A binder for this site on the Fe-S cluster protector protein from Nitrospirales faces a problem of mixed chemistry. The surface is mostly loop, with a short stretch of helix, and charged side chains lie among leucines, prolines and exposed backbone. Covering the greasy parts must be balanced against the cost of taking water away from the polar ones.

The target sequence is: MAMELCSKCGKPGEPVEEPLYMGKIEPLIKANVCLPCWTEWTNMRVMVINELRLNLGDPSGREQLKQQMWTFLNLPKDE

The starting binder, a nanobody numbered sequentially along its chain, is: QVQLVESGGGLVQAGGSLRLSCAASGSVSRINKEGWYRQAPGKERELVAAINIRVGLIYYADSVKGRFTISRDNAKNTVYLQMNSLKPEDTAVYYCAATGIYSPRRYWGQGTQVTVSS

The predicted pose of the binder on its target:
């Protein structure tokens, strides 16, 4: 059954069913983001890393990338 | 655990209005999205309207835009569907559904019958 409401595009869409290897946030991504919008993020992610010169070996770089992802995909806060 | 209970269905003449309610109980603090689906005899269950309560998005199917309004009372954990300008084609069992922030699994209510006579 299609996802009823993607957080990024605001429309129903095809779910992400493949493993993402994103650790503890993977269930949140799969619950909130449709496949086309996830694909847009994976393309954008490469550009974000290069433009901001992120060092993913450093916790600061990983946290900054996560914040960019959160904003790009309009993911809900866990409050 | 989330239980959903719909109410407000019934028989109404074309052009009339009904308001459906869906009260949620149980593990309600993690509800992220709620929606209304409907199923007419011999047809597949279809999405009518959805709300993401954490990011504030609302979606309507084209067949109901401008006639139906989804809303939510967060204090009561209750979602509503205001149905105006009802048509015989709106006749269906209407189901409330909810999903959590970390799981795509839907919880379903029992359904409430809406019958629109001409």

All structures and binding effects described here are computed, and none is measured. Each design mutates the working design, the best binder so far, and is compared with it.

What happens with I51V+Y102W, in CDR2 and CDR3? The pair is predicted to be harmless, with no real gain. Either residue at 51 only grazes target L5. Tryptophan at 102 reproduces tyrosine's packing against target L28 and D78 and its hydrogen bond to D78, although binder I101 loses touch with L28. The working design stays the same.

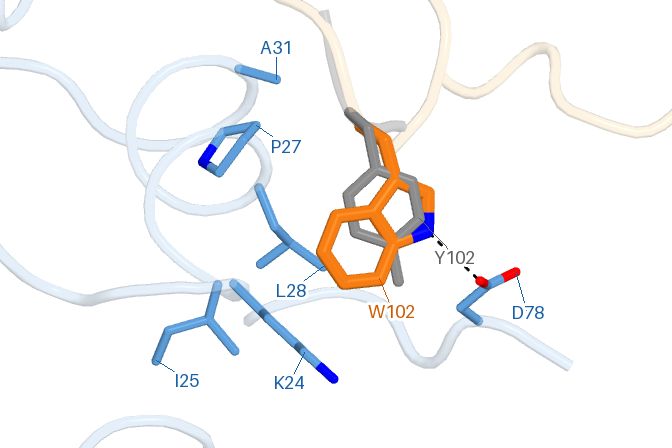
Y102W near target L28 and D78, with the old side chain gray, the new one orange and target residues blue. Throughout, dashed lines are the polar contacts of just the one model drawn; the description keeps to bonds found in a majority of the models.

How does L57E in CDR2 fare? It is predicted to be very harmful. Leucine rests against target L5 and S7, whereas the glutamate version yields no reliable model of the complex. A charge is probably costly beside the nonpolar L5, and L57 stays.

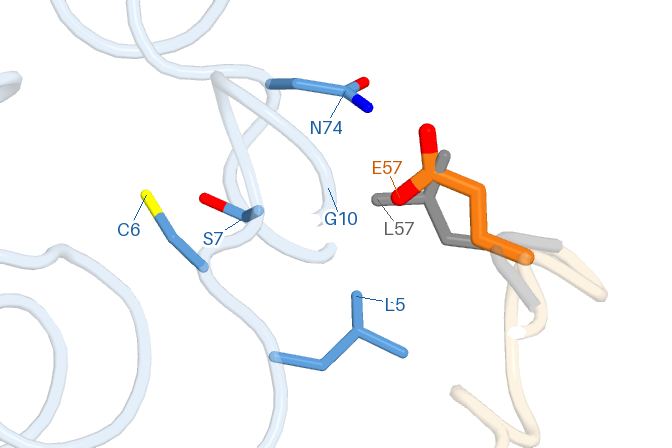
L57E beside target L5 and S7.

What about N32V+Y102K, in CDR1 and CDR3? Predicted affinity is about unchanged, and neither mutation is kept. Binder position 32 trades a hydrogen bond to the target's own N32 for packing against target P76. Lysine at 102 still lies against target L28 and forms a salt bridge with D78. Gains and losses may cancel.

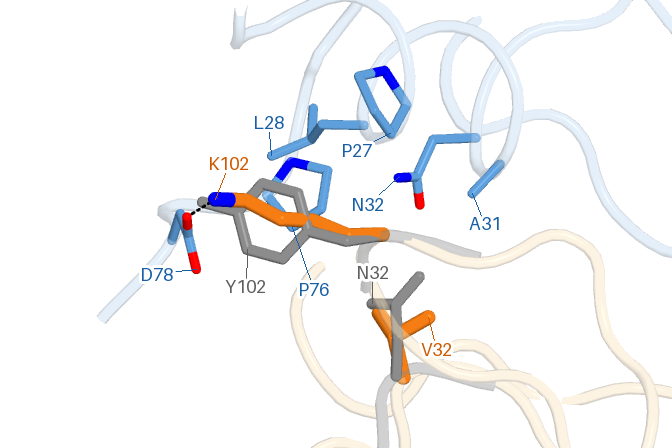
N32V+Y102K with target L28, N32, P76 and D78.

What does R54D+R106I do? This design is predicted to bind far worse and cannot be placed reliably on the target. In CDR2, R54 had covered target P76 and hydrogen-bonded to the K77 backbone. In CDR3, R106 had touched target M1, hydrogen-bonded to the A2 backbone and formed a salt bridge with E4. Neither replacement can donate a side-chain hydrogen bond, so either could be responsible.

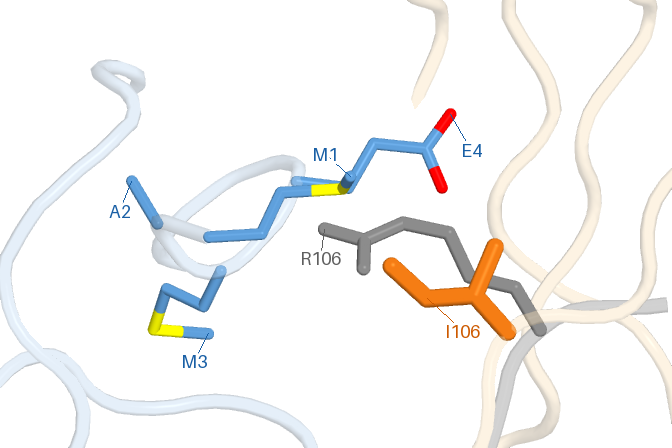
R106I near target M1, A2 and E4.

How does R30A+T99I compare? Predicted affinity decreases. Neither residue at 30, in CDR1, has a lasting target contact here. At 99, in CDR3, a hydrogen bond to target E4 gives way to packing alone. Binder Y37 gains a hydrogen bond to E4, but K33 stops packing there and R54 loses its bond to the target K77 backbone. The missing threonine hydroxyl is a plausible cause, though R30A may contribute.

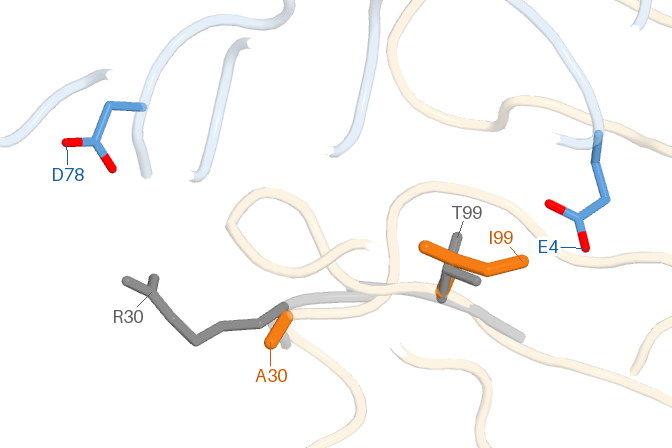
R30A+T99I with target E4 and D78.

What follows from N32K+Y102D? The pair is predicted to be very harmful, and no dependable complex emerges. It removes the asparagine that bonded to target N32 and the tyrosine that bonded to target D78. Aspartate might repel D78, or lysine might fit poorly at 32; this design cannot separate the two.

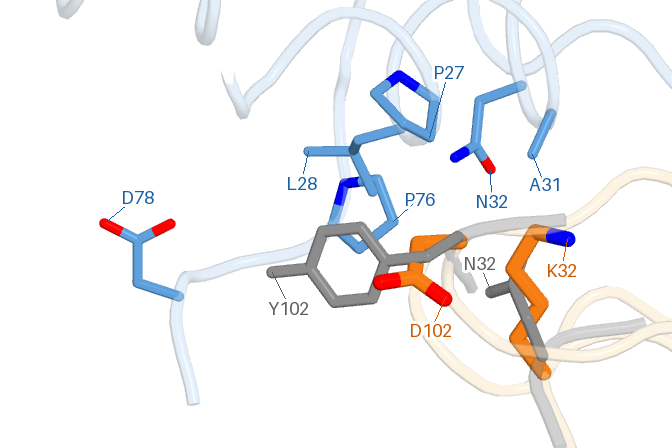
N32K+Y102D with target L28, N32 and D78.

What is the effect of T99L? Predicted affinity decreases sharply, and the binder's placement becomes uncertain. Like isoleucine, leucine is bulkier than threonine and has no hydroxyl to offer target E4. With just one mutation, the effect belongs to position 99, which appears to suit a small polar group.

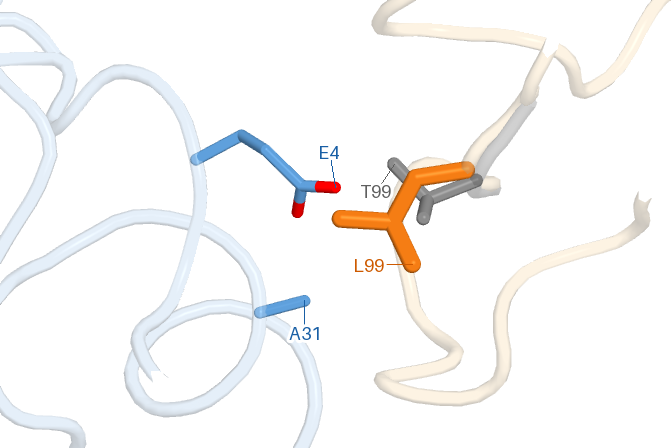
T99L near target E4 and A31.

How does L57I turn out? It is predicted to be harmless. Isoleucine covers target L5 and S7 as leucine does, although binder K33 loses a hydrogen bond to the L5 backbone. Nonpolar character seems to matter more here than exact branching. With nothing gained, the working design keeps leucine.

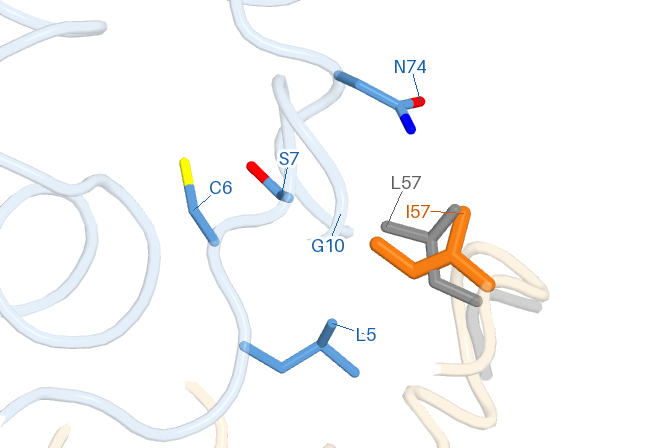
L57I beside target L5 and S7.

And L57R+R106A? The binder is predicted to bind much worse, with no trustworthy arrangement on the target. A charge replaces the leucine against target L5 and S7, while alanine is too short to replace R106's links to target M1, A2 and E4. Both mutations resemble earlier ones from poorly faring designs, and the blame cannot be divided.

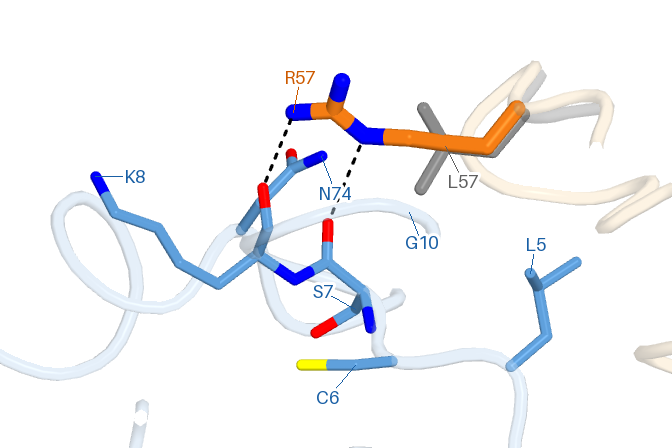
L57R beside target L5 and S7.

What comes of T99R+Y102F? Predicted affinity decreases greatly. Yet arginine forms a salt bridge with target E4, and phenylalanine packs against target P27, L28 and D78, losing only the hydrogen bond to D78. The contacts do not readily explain the drop. Arginine may be too large at 99, as the other replacements there also suggest, but neither mutation is isolated.

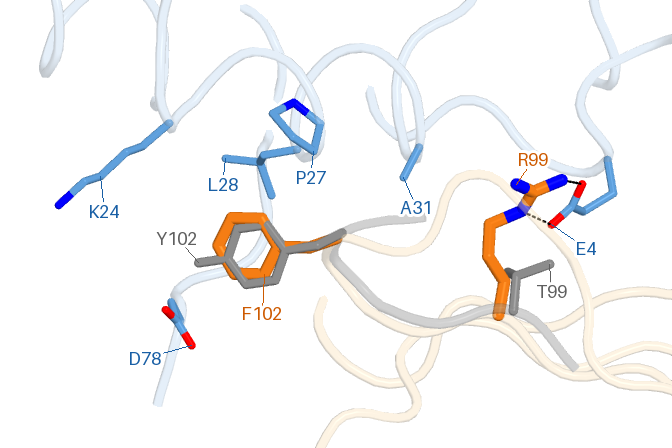
T99R+Y102F with target E4, P27, L28 and D78.

What does Y102S do? It is predicted to be helpful, and it enters the working design. Tyrosine's packing and its hydrogen bond to target D78 disappear, leaving serine just brushing target P27, L28, A31 and D78. These lighter contacts do not account for the gain. One possibility is that a small residue lets its neighbours settle: binder R30 forms a salt bridge with D78 in this design.

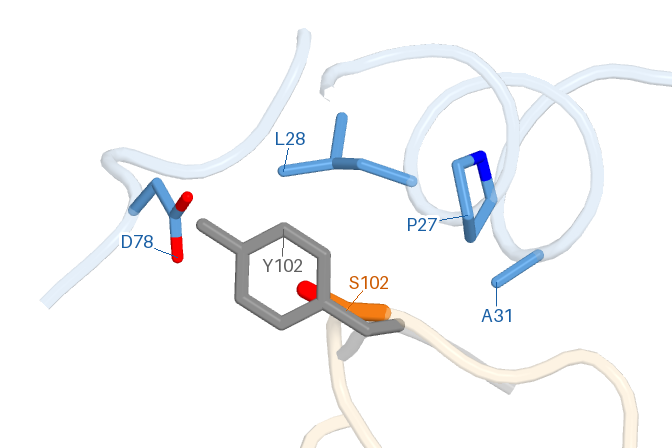
Y102S near target P27, L28, A31 and D78.

How does S102K+R106Y compare? It is predicted to bind far worse. Lysine gains a salt bridge with target D78, but binder R30 loses its own. Tyrosine at 106 bonds to the target M3 backbone in place of arginine's contacts with M1, A2 and E4, and binder K33 and L47 stop packing against E4. Lysine at 102 was tolerated in an earlier pair, so R106Y is the likelier cause, though the background differs.

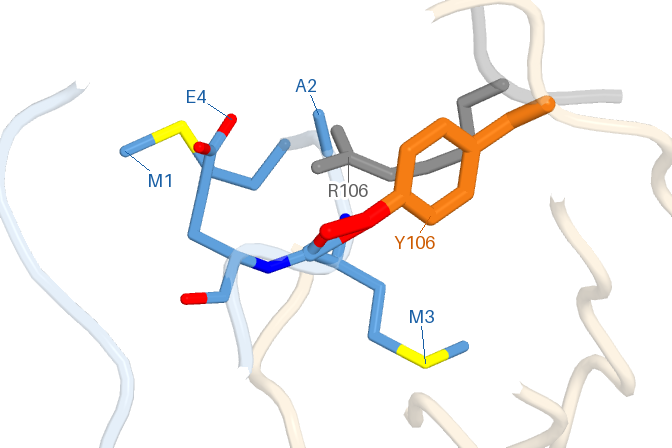
R106Y near target M1, A2, M3 and E4.

What happens with I101V+P104K, both in CDR3? Predicted affinity increases, and the working design takes both. Valine keeps the backbone hydrogen bond to target N32 and the packing against P76, while giving up L28 and D78. Proline at 104 had only skimmed the target's helix; lysine forms a salt bridge with target E17, bonds to the V16 backbone and lies against K30. Binder R54 also gains a bond to the target E79 backbone. The lysine's reach is an appealing explanation, but valine may share the credit.

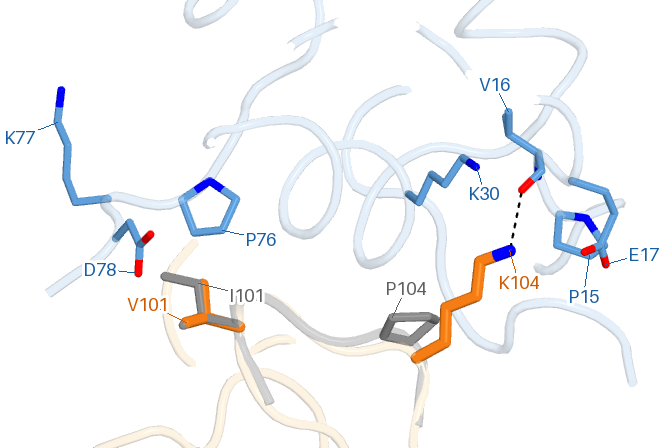
I101V+P104K with target V16, E17, K30 and P76.

What about V101F+K104P? The pair is predicted to be very harmful. Phenylalanine adds packing against target L28 and D78, and proline rests on target P27 and A31, but the links to V16 and E17 vanish. Binder K33 also loses a salt bridge with target E4, and R54 its bond to E79. Extra packing apparently cannot offset the lost polar contacts, although the ring itself may also be a burden.

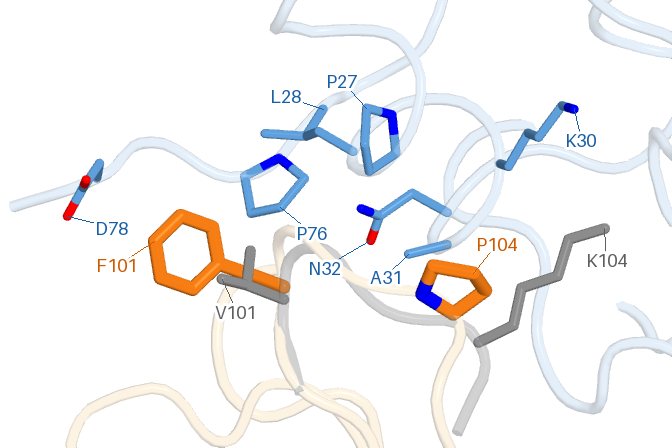
V101F+K104P with target P27, L28, A31, P76 and D78.

How does R30P+V55W fare? Predicted affinity decreases steeply, and no convincing complex forms. In the working design, R30 pairs with target D78 and bonds to the E79 backbone, while V55 in CDR2 sits against target P76. Proline cannot make those bonds and may distort CDR1, and tryptophan may crowd P76. Either could explain the loss.

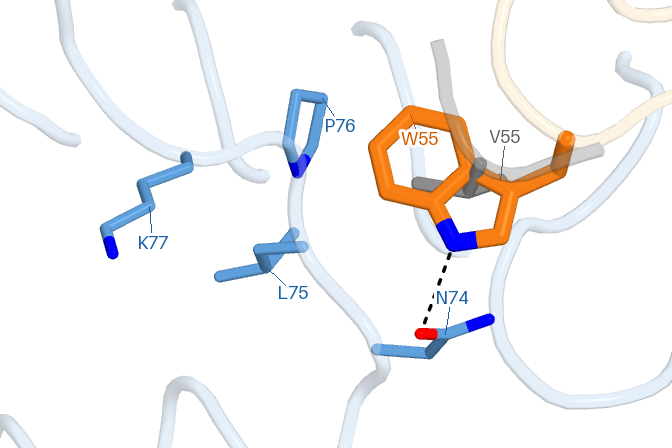
V55W near target N74 and P76.

What is the effect of S102E? The binder is predicted to bind far worse, so serine stays. Glutamate touches target L28 just as serine does in the working design. Binder K33 and N52 gain packing against target L5, but R54 loses its bonds to the K77 and E79 backbone. A negative charge near target D78 may unsettle this region, which would also fit the design containing Y102D.

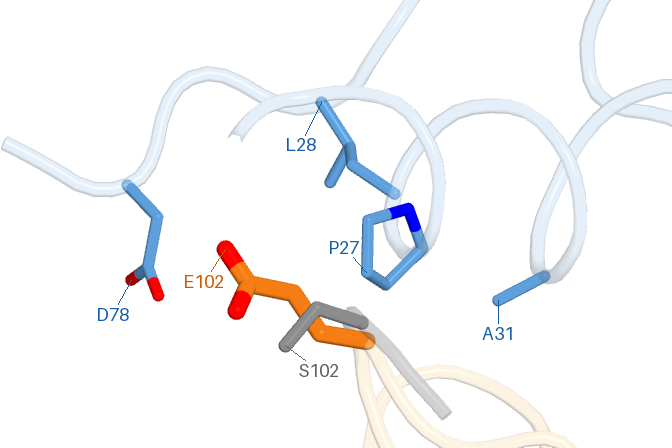
S102E near target L28 and D78.

The best design overall carries I101V+Y102S+P104K. It is predicted to bind far better than the starting nanobody, with a confidently modelled interface.

Its sequence is: QVQLVESGGGLVQAGGSLRLSCAASGSVSRINKEGWYRQAPGKERELVAAINIRVGLIYYADSVKGRFTISRDNAKNTVYLQMNSLKPEDTAVYYCAATGVSSKRRYWGQGTQVTVSS

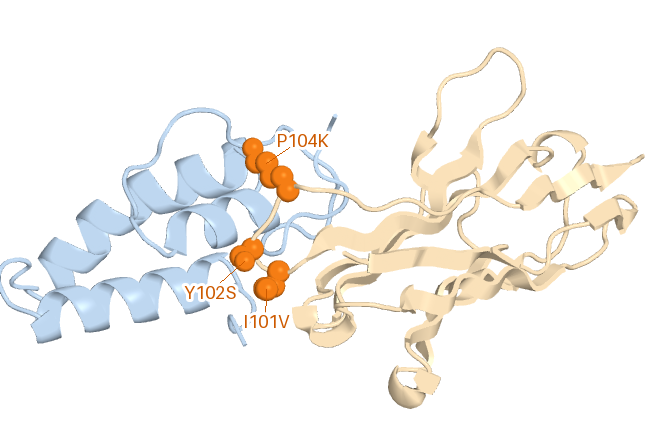
The final complex, with the target pale blue, the binder pale orange and side chains that differ from the start as orange spheres.

The predictions favor a binder that meets this target's acidic groups and exposed backbone with well-placed hydrogen-bond donors. Binder K33, T99 and R106 surround target E4, K104 reaches target V16 and E17, and R30 and R54 hold the stretch from target K77 to E79. The preference for threonine at 99 has direct support, while the case for the basic residues rests on modelled contacts and paired mutations.

Between these polar anchors, the predictions favor modest side chains: leucine or isoleucine at 57 against target L5, valines at 55 and 101 against target P76, and serine at 102 beside target L28. They argue against a charge at 57, a larger residue at 99, an acid at 102 and, less certainly, replacing R106. A new salt bridge or more packing does not by itself raise predicted affinity, so each mutation is best judged together with the contacts it displaces.